Biochemist: A binder for a largely helical protein has to cover greasy side chains without leaving nearby polar groups stripped of water and short of partners. How does that work out for a 68-residue minibinder against an ESAT-6-like protein from Bacilli?

The target is: MAGAISLTPEELRSQASVYTTAASSIEAEIQKVSSTNDAIASTWQGQAFNAYLEQFEQLRANVKQMEELLVSVNQQLIAYANTVEERDVADKASFGF

The starting binder is: SIAAFIFLFLLGVATQAFLNADSDEENRKDIKIVIRVLRKLIKENPDDEIIVSEGQFMIDQLKKKLAQ

A model of the two together, with the target as the first chain:
Amino acid sequence: MAGAISLTPEELRSQASVYTTAASSIEAEIQKVSSTNDAIASTWQGQAFNAYLEQFEQLRANVKQMEELLVSVNQQLIAYANTVEERDVADKASFGF
Amino acid sequence: SIAAFIFLFLLGVATQAFLNADSDEENRKDIKIVIRVLRKLIKENPDDEIIVSEGQFMIDQLKKKLAQ
Repeated sequence: MAGAISLTPEELRSQASVYTTAASSIEAEIQKVSSTNDAIASTWQGQAFNAYLEQFEQLRANVKQMEELLVSVNQQLIAYANTVEERDVADKASFGF
Repeated sequence: SIAAFIFLFLLGVATQAFLNADSDEENRKDIKIVIRVLRKLIKENPDDEIIVSEGQFMIDQLKKKLAQ
């Protein structure tokens, strides 16, 4: 609570970047699994592999939702940083000329 | 790595499906493939204790299934 009150627009933007970095890292990891699945598909065929792929696609959909949430948190923190910055400009303008 | 853990999890799903299924010749071929893939995963991640221990456990369970 107290830390959020003291954060500057620059600090808010820095914290926001953590979330998009995390989303990118997660996407890179899921792509490694996808590439591995493609390599296995040349030798593994049948009902068990189809079940494996269906489970991977469900996992990929859930991971995508998580990545979208992380991007949304980034966007909210940036929007808040812009709001704080605009308030500071408005306060200076109302103080004087 | 997270990718290796995800792959281990997916192989676990496949392993459980084999343990629950009736044995037939196609399933026996697939079980042998999964054992080979698990061995490769362990070889590629020898310092990851979770991958090594869980991967070997899956191999042991699948070998028991083949012996049935």

Structural biologist: All the structures and binding outcomes here are computed predictions, and none is measured. Each variant is compared with the reference, the best design so far, which is initially the starting binder.

Biochemist: Does F18N+D30A do anything to binding at all?

Structural biologist: Yes, it is predicted to weaken it. The binder loses an aromatic ring from helix 1 and a negative charge from helix 2. Neither this variant nor the start docks reliably, so contacts cannot explain the difference.

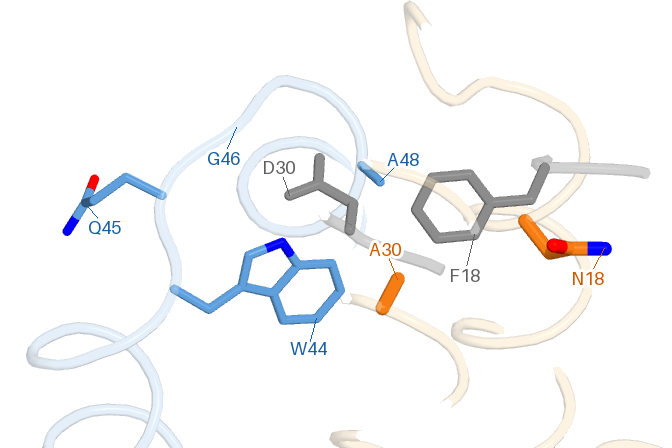
Binder mutations F18N+D30A are shown near target W44, Q45, G46 and A48, with old side chains gray, new ones orange and target residues blue. These views use one predicted model apiece and draw its polar contacts as dashes; only those that persist from model to model count as bonds in the text.

Biochemist: Briefly, what is the expected effect of L10Y+I33Y?

Structural biologist: It is expected to diminish binding. Each helix trades an aliphatic side chain for a larger ring with a hydroxyl. These may be harder to accommodate, but the binder's placement is too uncertain to tell.

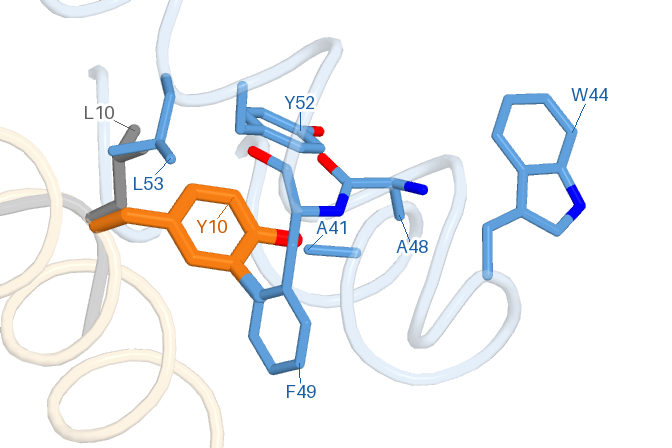
L10Y is shown near target W44, F49 and Y52, with the old binder laid onto the new pose.

Biochemist: In what direction, if any, would D30Q move binding?

Structural biologist: It stays about where it is in the prediction. Glutamine is longer than aspartate and uncharged, and the binder still finds no convincing position on the target.

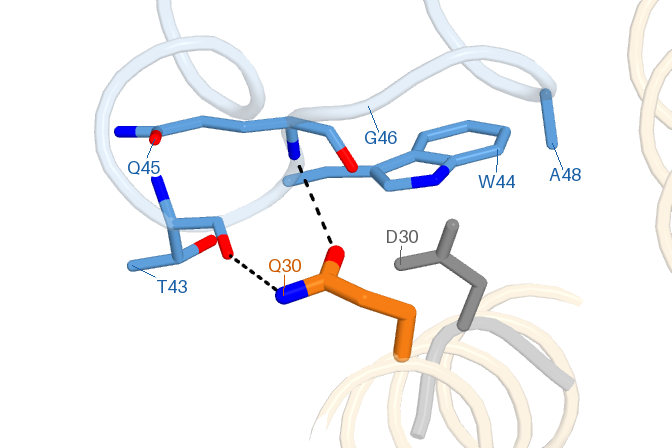
D30Q is shown beside target T43, W44, G46 and A48.

Biochemist: Tighter or looser after A3N+D30S?

Structural biologist: Looser, as modelled. Helix 1 gains an amide and helix 2 swaps its carboxylate for a hydroxyl. Asparagine generally suits helices less than alanine, but I have no dependable complex and cannot separate the mutations.

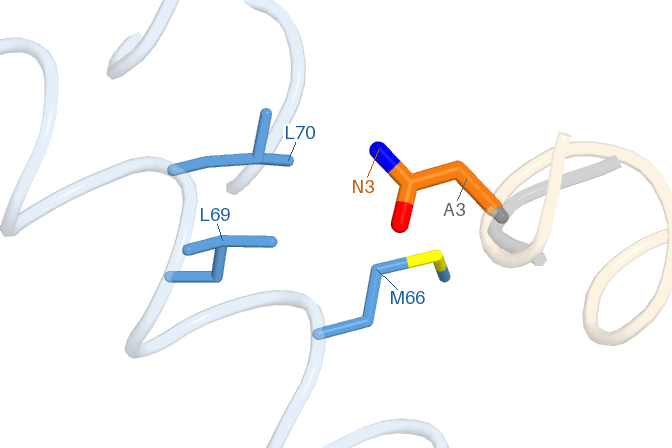
A3N is shown near target M66, L69 and L70, with the old binder superimposed on the new pose.

Biochemist: Does D30E change anything?

Structural biologist: Yes, it greatly strengthens predicted binding, and this variant becomes the reference. The binder now has a well-defined position. Its E30 lies against target W44, G46 and A48, and hydrogen-bonds to W44 and the backbone of Q47, A48 and F49.

There a target loop runs into a helix, and the first turn of a helix typically has free NH groups that welcome a negative charge. I infer that reach and charge both matter: aspartate is one methylene shorter, while glutamine has the length but is neutral.

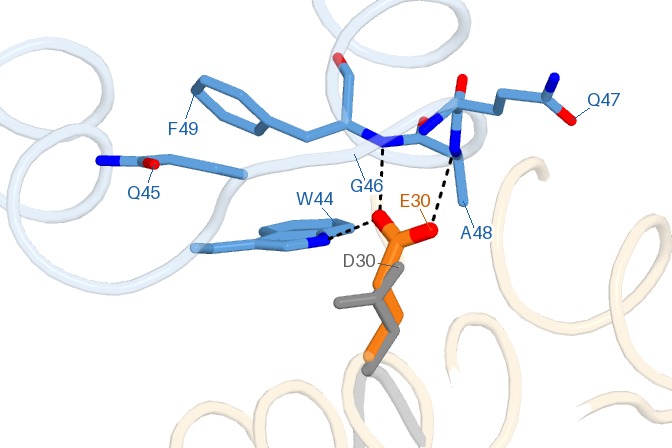
D30E is shown with the target stretch from W44 to F49.

Biochemist: What should I expect from L10Q+I33V on that background?

Structural biologist: Expect sharply diminished binding. In the reference, binder L10 rests against target Y52, Q55 and F56, and binder I33 against target W44. The variant has no reliable placement. A polar amide among aromatic rings and a shorter contact with tryptophan could each be costly.

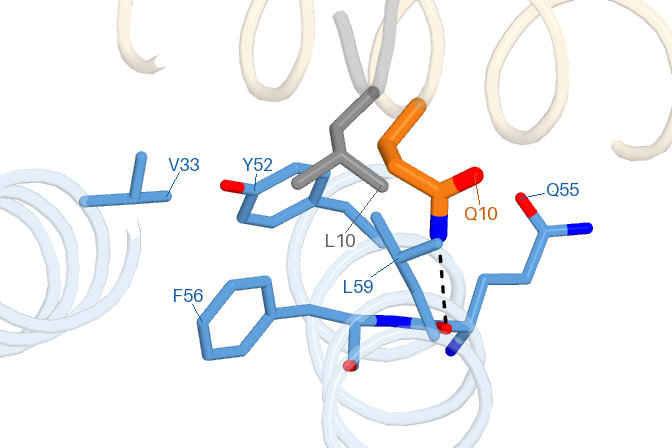
L10Q is shown among target V33, Y52, Q55, F56 and L59.

Biochemist: Which way would A17V move binding?

Structural biologist: Steeply downward, by the prediction. Binder A17 has no consistent target contact, yet with valine the docking becomes uncertain. Contacts don't explain this, though the branched side chain might crowd its neighbours in this particular sequence.

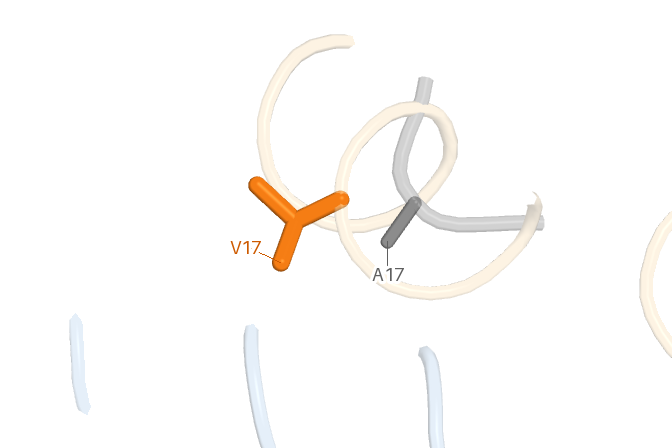
A17V is shown with no target residue close enough to draw.

Biochemist: Tighter or looser with F7Y+F18R?

Structural biologist: Far looser, as computed. Binder F7 touches target T36, I40 and Y52, and binder F18 touches target A48, but the variant yields no trustworthy complex. Adding a hydroxyl and a positive charge may spoil largely nonpolar contacts, and either could be responsible.

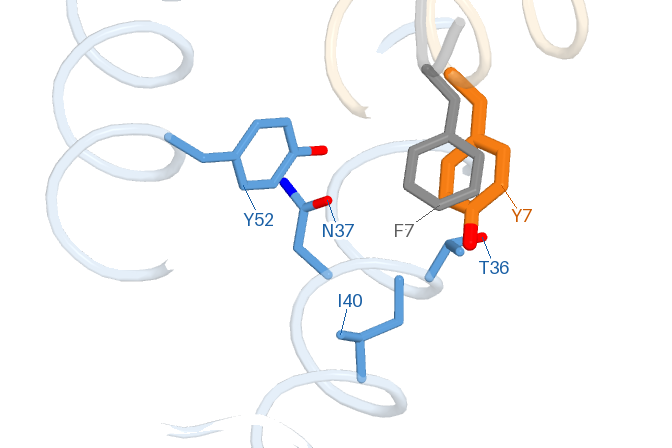
F7Y is shown near target T36, N37, I40 and Y52.

Biochemist: Does F7I+L10M do anything to binding?

Structural biologist: Not really, it is predicted to be neutral, so neither mutation is kept. Binder M10 meets the same three target residues as leucine, while position 7 shifts from target T36, I40 and Y52 to V33 and T36. Binder V37 picks up target I40, but binder A3 and A14 lose target E29 and W44, respectively. The gains and losses may cancel.

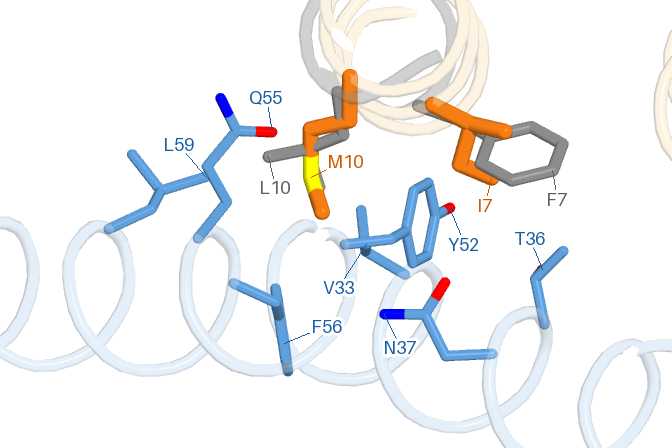
F7I+L10M is shown with target V33, T36, Y52, Q55 and F56.

Biochemist: What is the short answer for F7I+F9Y?

Structural biologist: It is expected to enhance binding, and both mutations join D30E in the reference. Binder F9 has no steady partner, whereas Y9 lies against target Q55 and hydrogen-bonds to it. Binder I7 again meets target V33 and T36. Binder I6 and V37 gain target L59 and I40, respectively, while binder A3 loses its packing with target E29.

Tyrosine's hydroxyl is a plausible source of the gain, since it can pair with an amide, but no variant isolates F9Y.

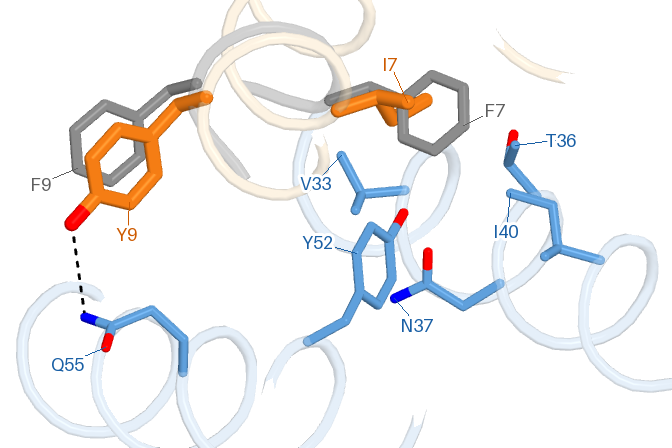
F7I+F9Y is shown with target V33, T36, I40, Y52 and Q55.

Biochemist: In what direction would L10V+A14F take binding?

Structural biologist: Far downward in the model, and the binder no longer docks convincingly. Valine may fall short of target Y52, Q55 and F56, which leucine reaches. Binder A14 already touches target W44, so phenylalanine may not fit there.

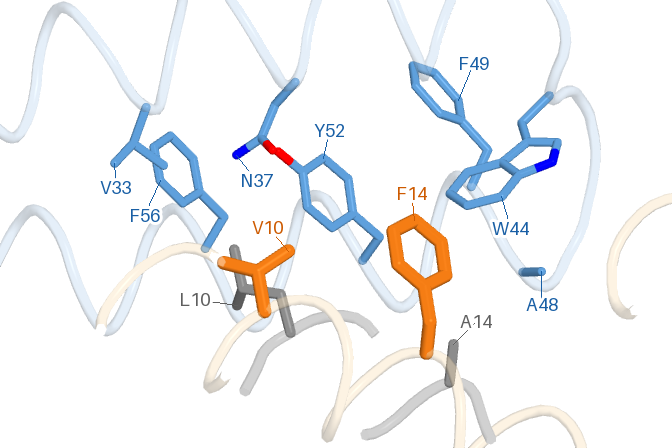
L10V+A14F is shown near target W44, A48, F49, Y52 and F56.

Biochemist: Tighter or looser after E30D+I33A?

Structural biologist: Looser, according to the prediction. Binder D30 keeps the hydrogen bond to target W44 and the contact with A48, but loses all three backbone hydrogen bonds and its packing with W44, Q45 and G46. Binder A33 still touches target W44. Elsewhere, binder Y9 lets go of target Q55, and binder L11 of target W44. This fits the idea that aspartate is too short, although I33A may contribute.

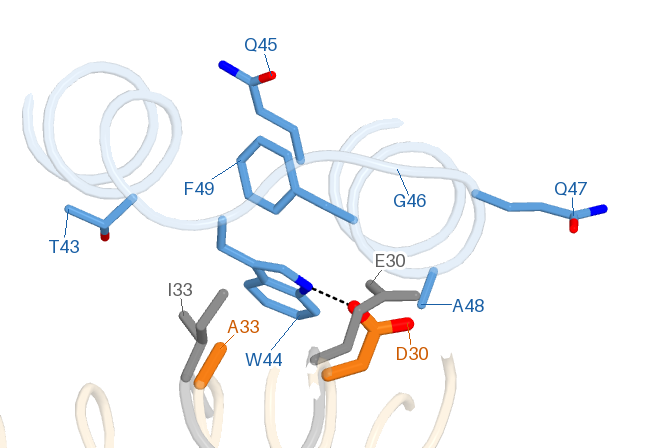
E30D+I33A is shown along the target stretch from T43 to F49.

Biochemist: Does A17V+F18V have any effect?

Structural biologist: Yes, it strengthens modelled binding, and both mutations enter the reference. Unlike alanine, binder V17 nestles against target Q47 and A48, while V18 only grazes the A48 that phenylalanine contacts.

A17V alone is strongly unfavourable in the earlier background, so context matters. Shrinking its neighbour may make room for V17, but F7I+F9Y is also present now and could play a part.

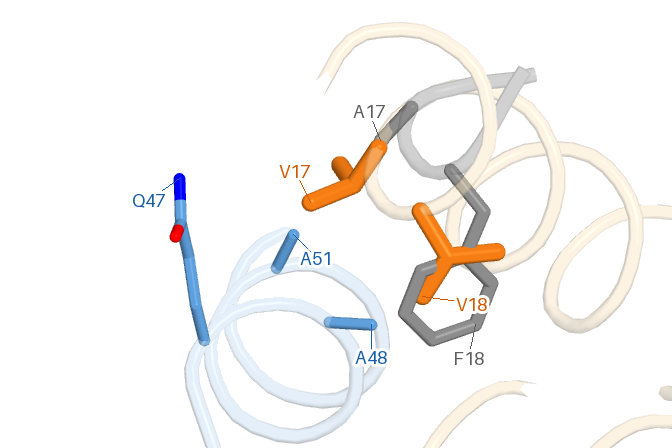
A17V+F18V is shown beside target Q47, A48 and A51.

Biochemist: What is the expected effect of V18S?

Structural biologist: Essentially none is expected, and V18 stays. Serine, like valine, only brushes target A48, and a new contact between binder V37 and target W44 brings no evident benefit. Position 18 seems peripheral in this background.

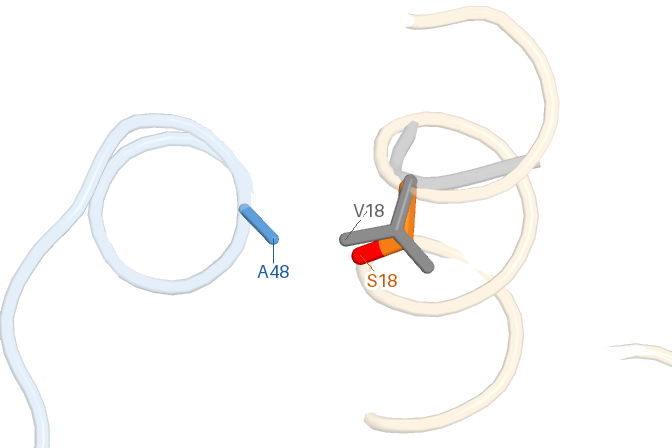
V18S is shown next to target A48.

Biochemist: Which way, if any, would E30N+R36T move binding?

Structural biologist: Downward, as predicted. Binder N30 retains only the hydrogen bond to target W44, losing glutamate's packing and its bonds to the backbone of Q47, A48 and F49. Binder position 36 loses a marginal contact with target T43. I suspect the shorter, neutral side chain at 30 matters more, though the two change together.

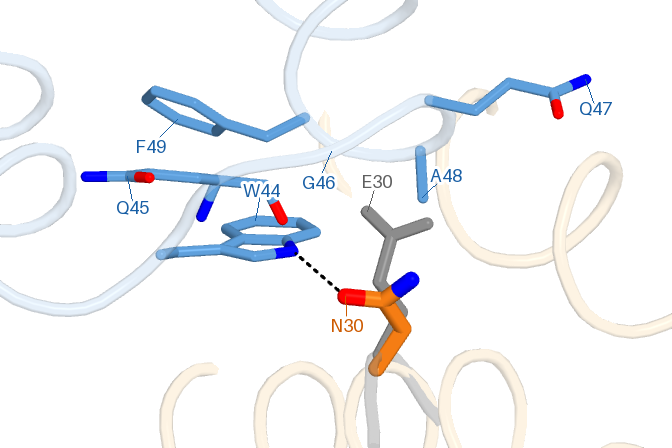
E30N is shown with target W44 through F49.

Biochemist: Tighter or looser with I2H+V18I?

Structural biologist: Neither, really, in the model, so the reference stands. Binder H2 meets target E29 as isoleucine does, and binder I18 makes fuller contact with target A48. Binder E26 also gains a contact with target G46 and a hydrogen bond to the Q47 backbone. Added contacts do not necessarily improve a design.

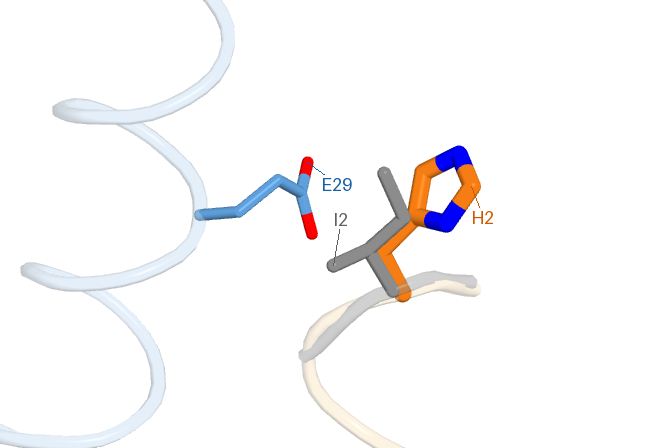
I2H is shown beside target E29.

Biochemist: Does L11M+V17M do anything at all?

Structural biologist: Not really, computed binding is about the same, and the reference is unchanged. Binder M11 keeps leucine's contacts with target W44 and Y52. Binder M17 keeps target A48 but loses Q47, and binder V37 gains target W44. Flexible, nonpolar methionine appears to be an adequate substitute.

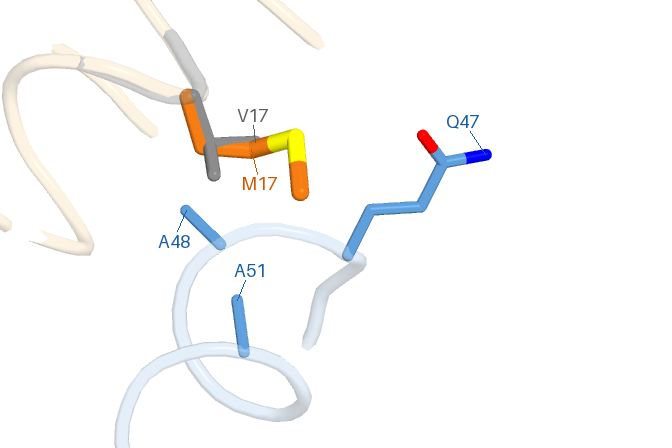
V17M is shown near target Q47, A48 and A51.

Biochemist: Which design is best overall?

Structural biologist: The one carrying F7I+F9Y+A17V+F18V+D30E, which has a confidently modelled interface and is predicted to bind far better than the start.

Its sequence is: SIAAFIILYLLGVATQVVLNADSDEENRKEIKIVIRVLRKLIKENPDDEIIVSEGQFMIDQLKKKLAQ

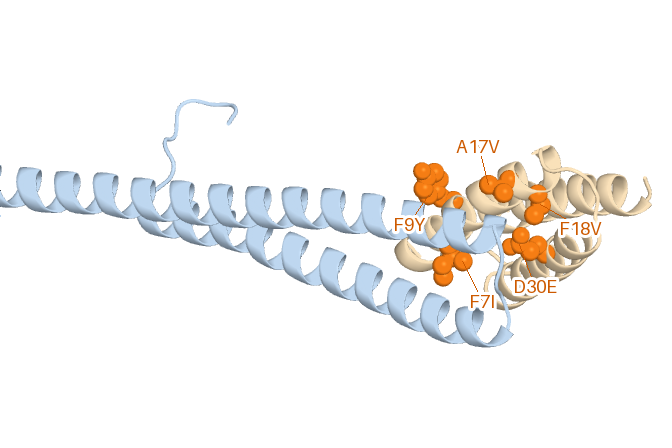
The whole final complex is shown with the target pale blue, the binder pale orange and side chains that differ from the start as orange spheres.

Biochemist: So what does this target want from a binder?

Structural biologist: Most clearly, the predictions favor glutamate at binder position 30, reaching target W44 and the backbone of Q47, A48 and F49. Around it they favor nonpolar side chains, with binder L11, A14, I33 and V34 covering target W44, and binder V37 on target I40.

Along helix 1, binder I6 and I7 meet target V33, and leucine or perhaps methionine at 10 fits against target Y52 and F56. Tyrosine at 9, bonded to target Q55, is favored together with I7. Valine at 17, against target Q47 and A48, is favored together with a smaller residue than phenylalanine at 18, where valine, serine and isoleucine all appear tolerable.

The predictions argue against shortening or neutralizing E30, and against V17 beside F18 in the one background that tests it. On the weaker evidence of paired mutations, they also disfavor a polar, shorter or aromatic residue at 10, bulk at 14, replacing I33, and tyrosine at 7 combined with arginine at 18.